A nanobody against a Halobacteriales acetyl xylan esterase domain-containing protein

The target was an acetyl xylan esterase domain-containing protein from Halobacteriales: MRGLAELANRSDEALGYRTCHTLQLHAQLFGRSLVGDRVWDVTCLLDFIEERSDIDDDRILVTGHSSGGAVALFSAAIDERIDAVAISSYFCTFEESIAAIDHCECNYVPGIAELGEQYDIAGLIAPRPFVATNGVEDDIFPIEGTKRAFERLQSIYTAAGAPEQCTLYIGDGGHEYYPDGVWPFVDDHF

The starting nanobody was: QVQLVESGGGLVQAGGSLKVSCAASGRTLGLYTVAWFRQAPGKEREFVSGIDRGGRTQYADSVKGRFTISRDNTKNTVSLQMDSLKPEDTAVYYCAATSILIKNMGYEELFDYWGQGTQVTVSS

Backbone model:
Amino acid sequence: MRGLAELANRSDEALGYRTCHTLQLHAQLFGRSLVGDRVWDVTCLLDFIEERSDIDDDRILVTGHSSGGAVALFSAAIDERIDAVAISSYFCTFEESIAAIDHCECNYVPGIAELGEQYDIAGLIAPRPFVATNGVEDDIFPIEGTKRAFERLQSIYTAAGAPEQCTLYIGDGGHEYYPDGVWPFVDDHF
Amino acid sequence: QVQLVESGGGLVQAGGSLKVSCAASGRTLGLYTVAWFRQAPGKEREFVSGIDRGGRTQYADSVKGRFTISRDNTKNTVSLQMDSLKPEDTAVYYCAATSILIKNMGYEELFDYWGQGTQVTVSS
């Protein structure tokens, strides 16, 4: 049988900007979510890397932007084989982002808010190196929510004895990638 | 919480030098971005200089070449050495701190902790 992505692509109204919506709703028919499916893909990639003798898997960094940032976050939170994570334009409280502002459906993990806030999930990564990069003018991951989430995460990292291992970088723009916040982090921790 | 206390302000002749210092209690400044802002009478508060935990520094154009920001982690202080002072440098100087890295340290709203300020007066 062709997968959920094929079902979404058959929709006459699914012209790119609605593909996220259809795919998420189809995943929910099977008790899954897009984030969950993508995290599973990362897990499978890590399994593949471990089985190859010609790949150096000593230092694995996962990074992602926006919804890819969600996948990177959740992957690092559940899989200790990931040594460090860099989250681009996703880090914020759930309360002030996906619960308060319209987002592509692929950012929604059913039931996640009952388990904890985004900073609690990110706290599972401690003491491993963590950087989030966000824009001061990001309209869908508001800076006030990002600062609040980071304050909480920093408390978790401090309790884990690793206050220097989490970093938040704020760039001048909006919902975009900020390489100036990522590469110094990679240099310092890899 | 972090409590910031500025010191070293005073009256100085134009062309002179002055050093202001920001000390913290409760937590080490070594993990913080620390910046100096100043407010002259009747003017809006403006960025002067900042230093982040990685040692990156920024200066406002109006003070570049004359002011030097530095961090001393053994004393838990951040200092601003002000040389070649001009009457237009007269202001209350505020120390501010945040635990995040900021591309443009002039965004006041990104700083969580503020000192009470120290007066610098440059007489002509």

Numbering ran sequentially along each chain, so every residue named here above 124 belonged to the target. The site centred on a target strand, Cys166 to Gly171, flanked by a helix bearing Lys147, Phe150, Glu151 and Gln154 and by loops bearing Val136, Glu137, Pro163, Glu164 and Asp172.

The nanobody's CDR3 lay along that strand, with Leu101 and Lys103 making backbone-to-backbone hydrogen bonds. Leu31 of CDR1 and Arg53 of CDR2 met the target around Glu164. All structures and outcomes were computed, and none was confirmed by experiment. Each round mutated the current lead, the best design up to that point.

Round 1. Ser99→Phe replaced a CDR3 serine that hydrogen-bonded to target Gln154. The mutant underperformed the starting design in silico. The ring rested against Gln154 without the hydrogen bond, suggesting that bulk was a poor substitute for a polar partner.

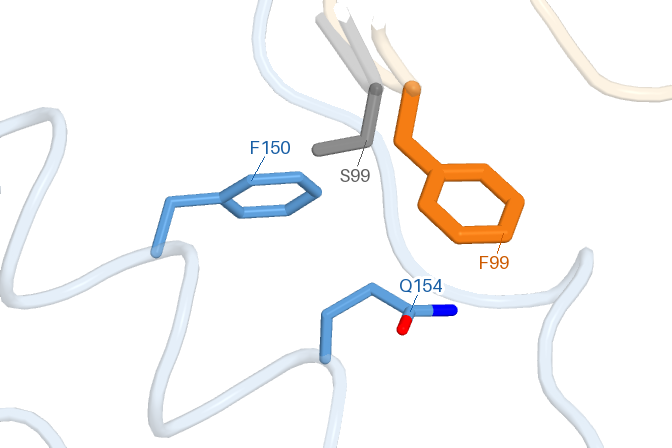
Ser99→Phe near target Phe150 and Gln154, with the old side chain gray, the new one orange and target residues blue. Only one of the repeated predictions is pictured each time, with dashes for its possible hydrogen bonds; only those that persist from model to model count as bonds in the text.

Round 2. Glu109→Ile/Leu110→Asp changed two CDR3 neighbours. The Glu109 backbone hydrogen-bonded to target Lys147, while Leu110 lay against target Ile143 and Ile170. The pair was predicted to bind far worse. No reliable placement emerged, so new contacts could not be read. Putting a charge on a hydrophobic patch was a plausible cause, although this round could not separate the mutations.

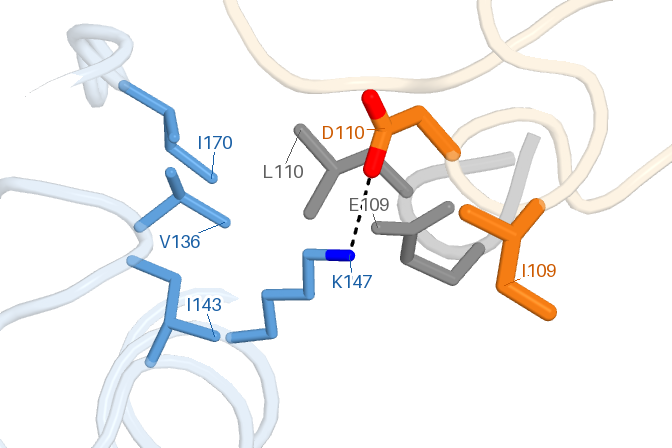
Glu109→Ile/Leu110→Asp with target Val136, Ile143, Lys147 and Ile170.

Round 3. Ile102→Trp enlarged a CDR3 residue that only grazed target Ile170. The modelled interaction became much weaker, and the binding arrangement was uncertain. Position 102 sat between the two strand-pairing residues, where a large indole may have distorted the loop.

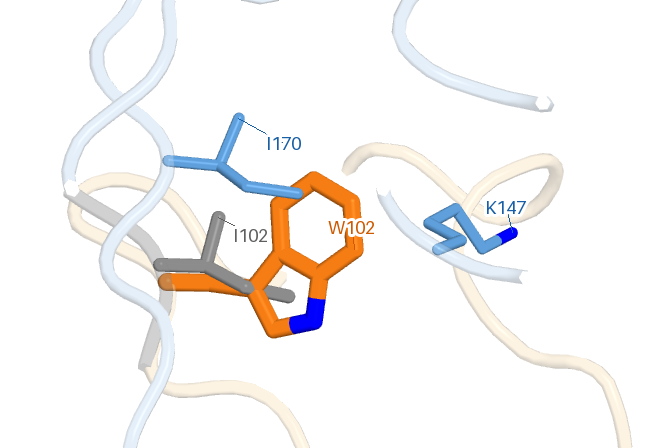
Ile102→Trp with target Lys147 and Ile170.

Round 4. Asn104→His altered a CDR3 residue in marginal contact with target Asp172. It was predicted to destabilize the complex severely. The nanobody could not be positioned with confidence, and so slight an original contact did not explain the loss.

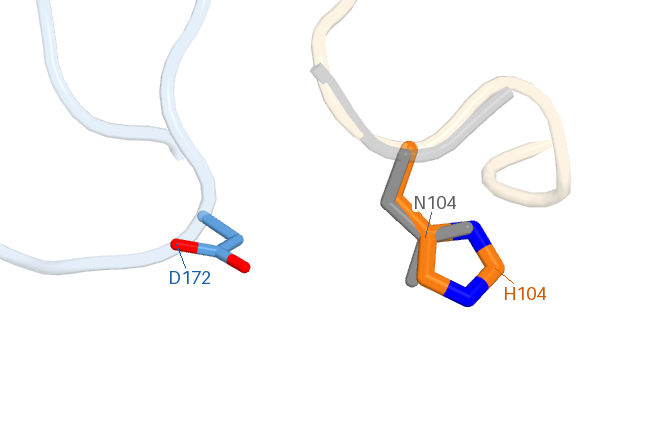
Asn104→His beside target Asp172.

Round 5. Asn104→Tyr put a larger ring at the same spot, on the fringe of target Asp172. This mutant underperformed by a wide margin in silico. Again there was no trustworthy geometry. Asparagine readily adopts unusual backbone angles and may have supported a turn that both rings disfavored.

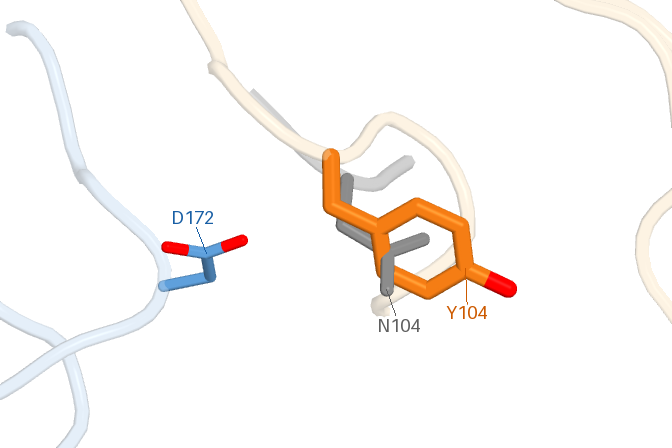
Asn104→Tyr beside target Asp172.

Round 6. Glu109→Ile came alone, at the residue whose backbone bonded to target Lys147. It was predicted to bind worse. Isoleucine kept that bond and touched target Glu144, but binder Arg53 lost its hydrogen bond to the Glu164 backbone. Removing a negative charge near Lys147 may also have hurt. The loss was smaller than in round 2, implying that Leu110→Asp had added damage there.

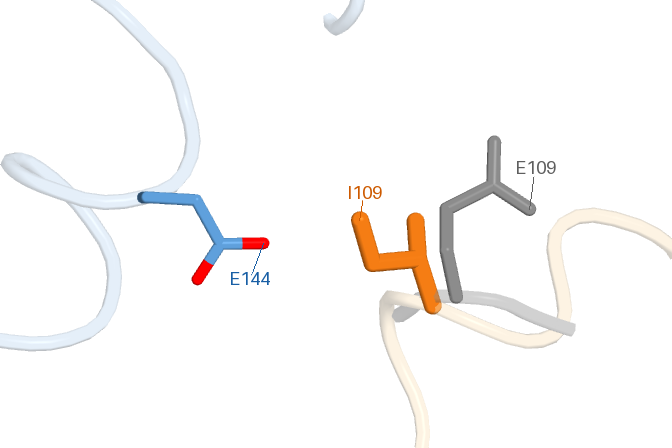
Glu109→Ile beside target Glu144.

Round 7. Leu101→Phe/Phe111→Trp enlarged two CDR3 residues. Leu101 lay against target Thr167 and Tyr169 and paired with the backbone of Leu168 and Ile170, whereas Phe111 merely brushed Lys147. The modelled interaction weakened. Both replacements kept the same partners, so the contacts offered no explanation, and neither mutation could be singled out.

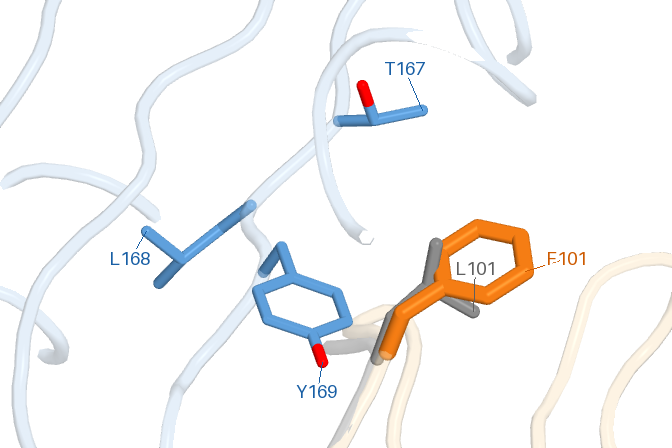
Leu101→Phe with target Thr167, Leu168 and Tyr169.

Round 8. Ser99→Asn revisited the serine that hydrogen-bonded to Gln154 on the target helix. It outperformed the starting design in silico and became the current lead. Asparagine kept the bond and also reached target Phe150, while target Lys147 switched from the backbone of binder Glu109 to that of Leu110. Unlike phenylalanine, the small amide apparently added packing without sacrificing polar contact.

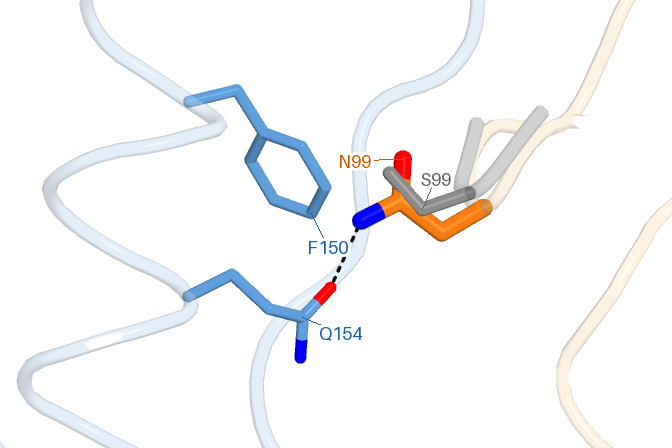
Ser99→Asn with target Phe150 and Gln154.

Round 9. Ile100→Met, made with Asn99 in place, changed the CDR3 residue nestled against target Phe150 and Leu168. Predicted binding was about the same, and the mutation was not kept. Methionine retained Leu168 but traded Phe150 for Lys147 and Ile170, and the Lys147 hydrogen bond returned to binder Glu109. Gains and losses probably cancelled.

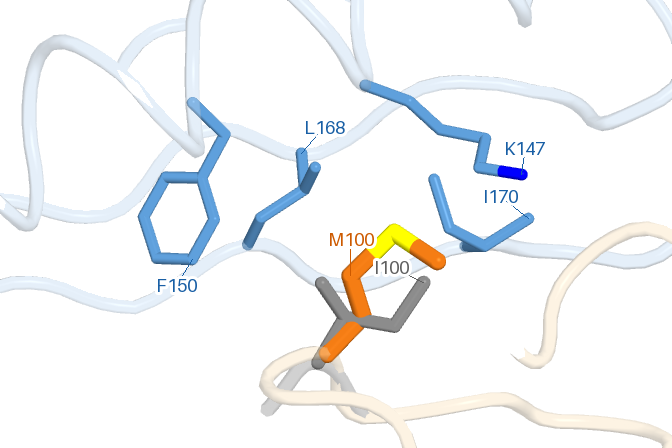
Ile100→Met with target Lys147, Phe150, Leu168 and Ile170.

Round 10. Ile100→Val trimmed one carbon from that same side chain on target Phe150 and Leu168. The mutation was predicted to stabilize the complex and joined Asn99 in the current lead. Valine held both partners and added Ile170, although binder Leu110 lost touch with target Ile143. A compact, branched side chain seemed to fit this hydrophobic patch better than either longer one.

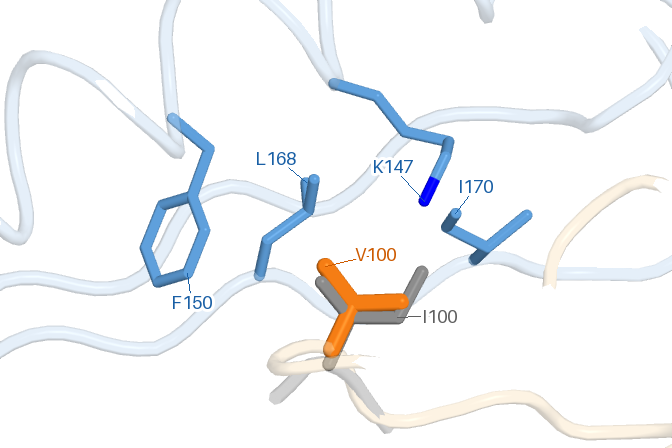
Ile100→Val with target Lys147, Phe150, Leu168 and Ile170.

Round 11. Leu31→His/Ile102→Val changed the CDR1 leucine resting on target Pro163 and Glu164, along with the CDR3 residue skimming Ile170. The modelled interaction was far weaker than the current lead's. His31 found no consistent partner and Val102 remained peripheral, though binder Arg53 gained a hydrogen bond to target Thr167. Lost CDR1 packing was a likely cause, but Val102 could also have contributed.

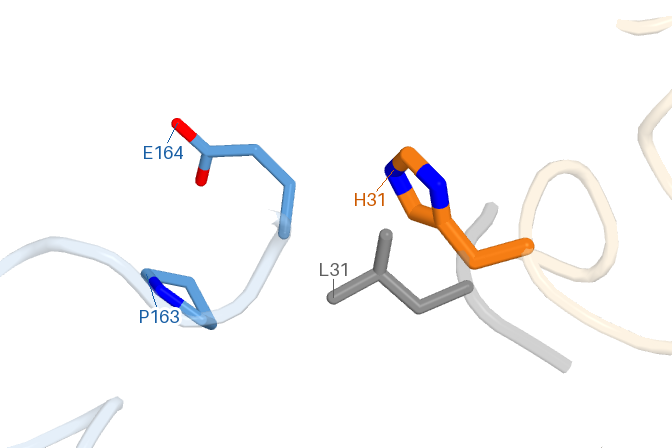
Leu31→His with target Pro163 and Glu164.

Round 12. Lys103→Glu/Tyr107→Arg rearranged the charges of CDR3. Lys103 touched target Tyr169 and Asp172, paired with the Ile170 backbone and formed a salt bridge with Asp180, while Tyr107 leaned on Val136. The double mutant was predicted to bind better, and both mutations entered the current lead. Arg107 kept Val136 and formed salt bridges with Glu137 and Asp172. Glu103 gave up only the Asp180 bridge, adding contact with Gly171 and a hydrogen bond to the Asp172 backbone. Elsewhere in the binder, Asn99 bonded to target Glu151 and Asn104 settled against Asp172. Arginine plausibly suited these acidic loops, but neither mutation was tested alone.

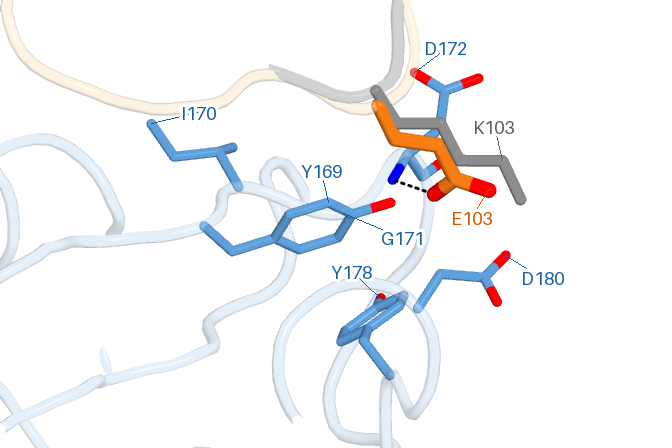
Lys103→Glu with target Tyr169, Ile170, Gly171, Asp172 and Asp180.

Round 13. Thr98→Val swapped a hydroxyl for a methyl group on a CDR3 residue that scarcely reached target Lys147. The modelled interaction was essentially unchanged, and threonine stayed. Valine was just as peripheral, so a replacement of similar shape probably disturbed little.

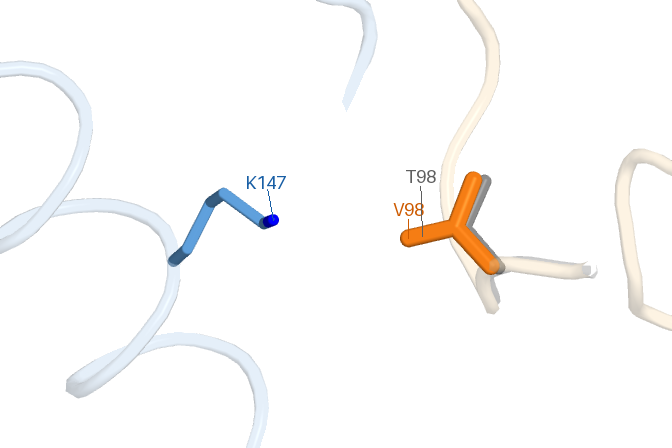
Thr98→Val beside target Lys147.

Round 14. Leu31→Val/Asn104→Trp shortened the binder residue on target Pro163 and Glu164 and enlarged the one against Asp172. The pair underperformed the current lead in silico. Val31 only grazed Glu164, while Trp104 stayed on Asp172. Binder Arg53 and Leu101 gained contacts with Thr167, but Asn99 lost its Glu151 bond and Glu103 came close to the like-charged Asp180. Lost packing and repulsion may both have mattered, with either mutation responsible.

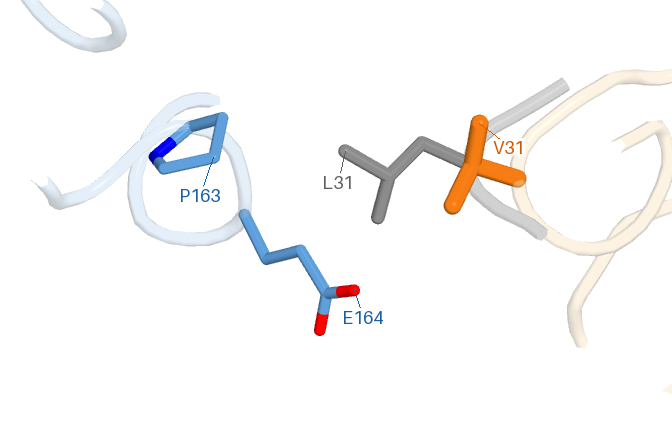
Leu31→Val with target Pro163 and Glu164.

Round 15. Val100→Ser/Arg107→Tyr replaced the valine on target Phe150, Leu168 and Ile170 and the arginine bridging Glu137 and Asp172. Together they were predicted to destabilize the complex greatly. Ser100 lost Phe150, and binder Asn99 lost its Glu151 bond. Tyr107 touched Val136 and hydrogen-bonded to Asp172, but both salt bridges were gone. The design probably paid for poorer hydrophobic and charge matching, in unknown shares.

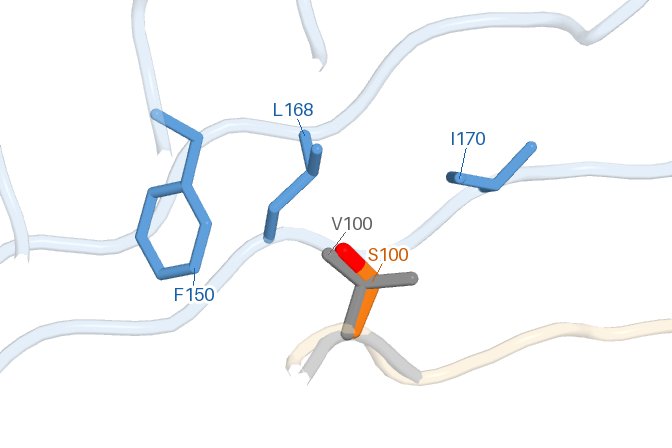
Val100→Ser with target Phe150, Leu168 and Ile170.

Round 16. Glu103→Pro changed the binder residue that lay along target Tyr169 to Asp172 and hydrogen-bonded to the backbone of Ile170 and Asp172. The mutant was predicted to bind worse. Proline still touched Tyr169 and Gly171, but both hydrogen bonds vanished. Binder Asn99, Asn104 and Leu110 also lost contacts, although Leu101 gained Thr167. Lacking a backbone NH, proline likely interrupted the strand pairing that lysine and glutamate had both supported.

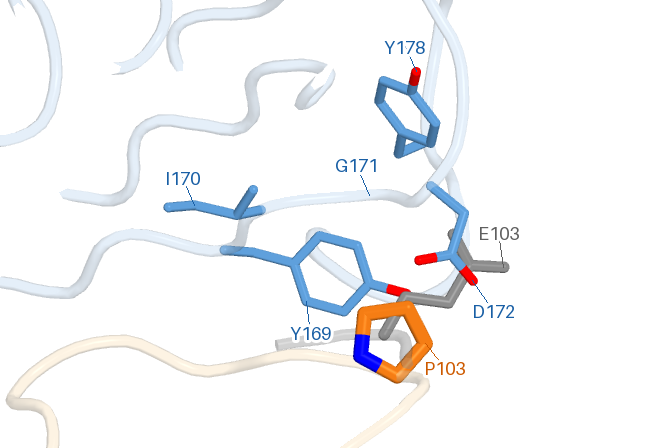
Glu103→Pro with target Tyr169, Ile170, Gly171 and Asp172.

The best design was that of round 12, carrying Ser99→Asn/Ile100→Val/Lys103→Glu/Tyr107→Arg. It was predicted to bind far better than the start, with a confidently modelled interface.

Its sequence was: QVQLVESGGGLVQAGGSLKVSCAASGRTLGLYTVAWFRQAPGKEREFVSGIDRGGRTQYADSVKGRFTISRDNTKNTVSLQMDSLKPEDTAVYYCAATNVLIENMGREELFDYWGQGTQVTVSS

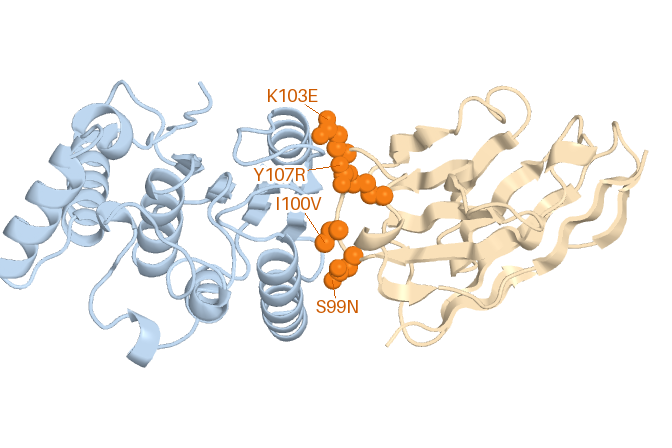
The final complex, with the target pale blue, the nanobody pale orange and side chains that differ from the start as orange spheres.

Overall, the predictions favored a CDR3 that paired its backbone with target Leu168 and Ile170 through positions 101 and 103. Around that pairing, they favored a small amide at 99 for the target helix, a compact hydrophobic residue at 100 for Phe150, Leu168 and Ile170, and arginine at 107 for Glu137 and Asp172, accompanied by glutamate at 103. Binder leucines at 31, 101 and 110 supplied packing. Arg53 bonded to the target backbone and Asp112 formed a salt bridge with Lys147, though neither was varied.

The predictions disfavored aromatic rings at binder positions 99, 102 and 104, proline at 103 and isoleucine at 109. Paired mutations argued less directly against replacing Leu31 or Arg107, enlarging 101 and 111, or putting polar groups at 100 and 110. Even positions that hardly met the target, such as 102, could be costly to change in the models.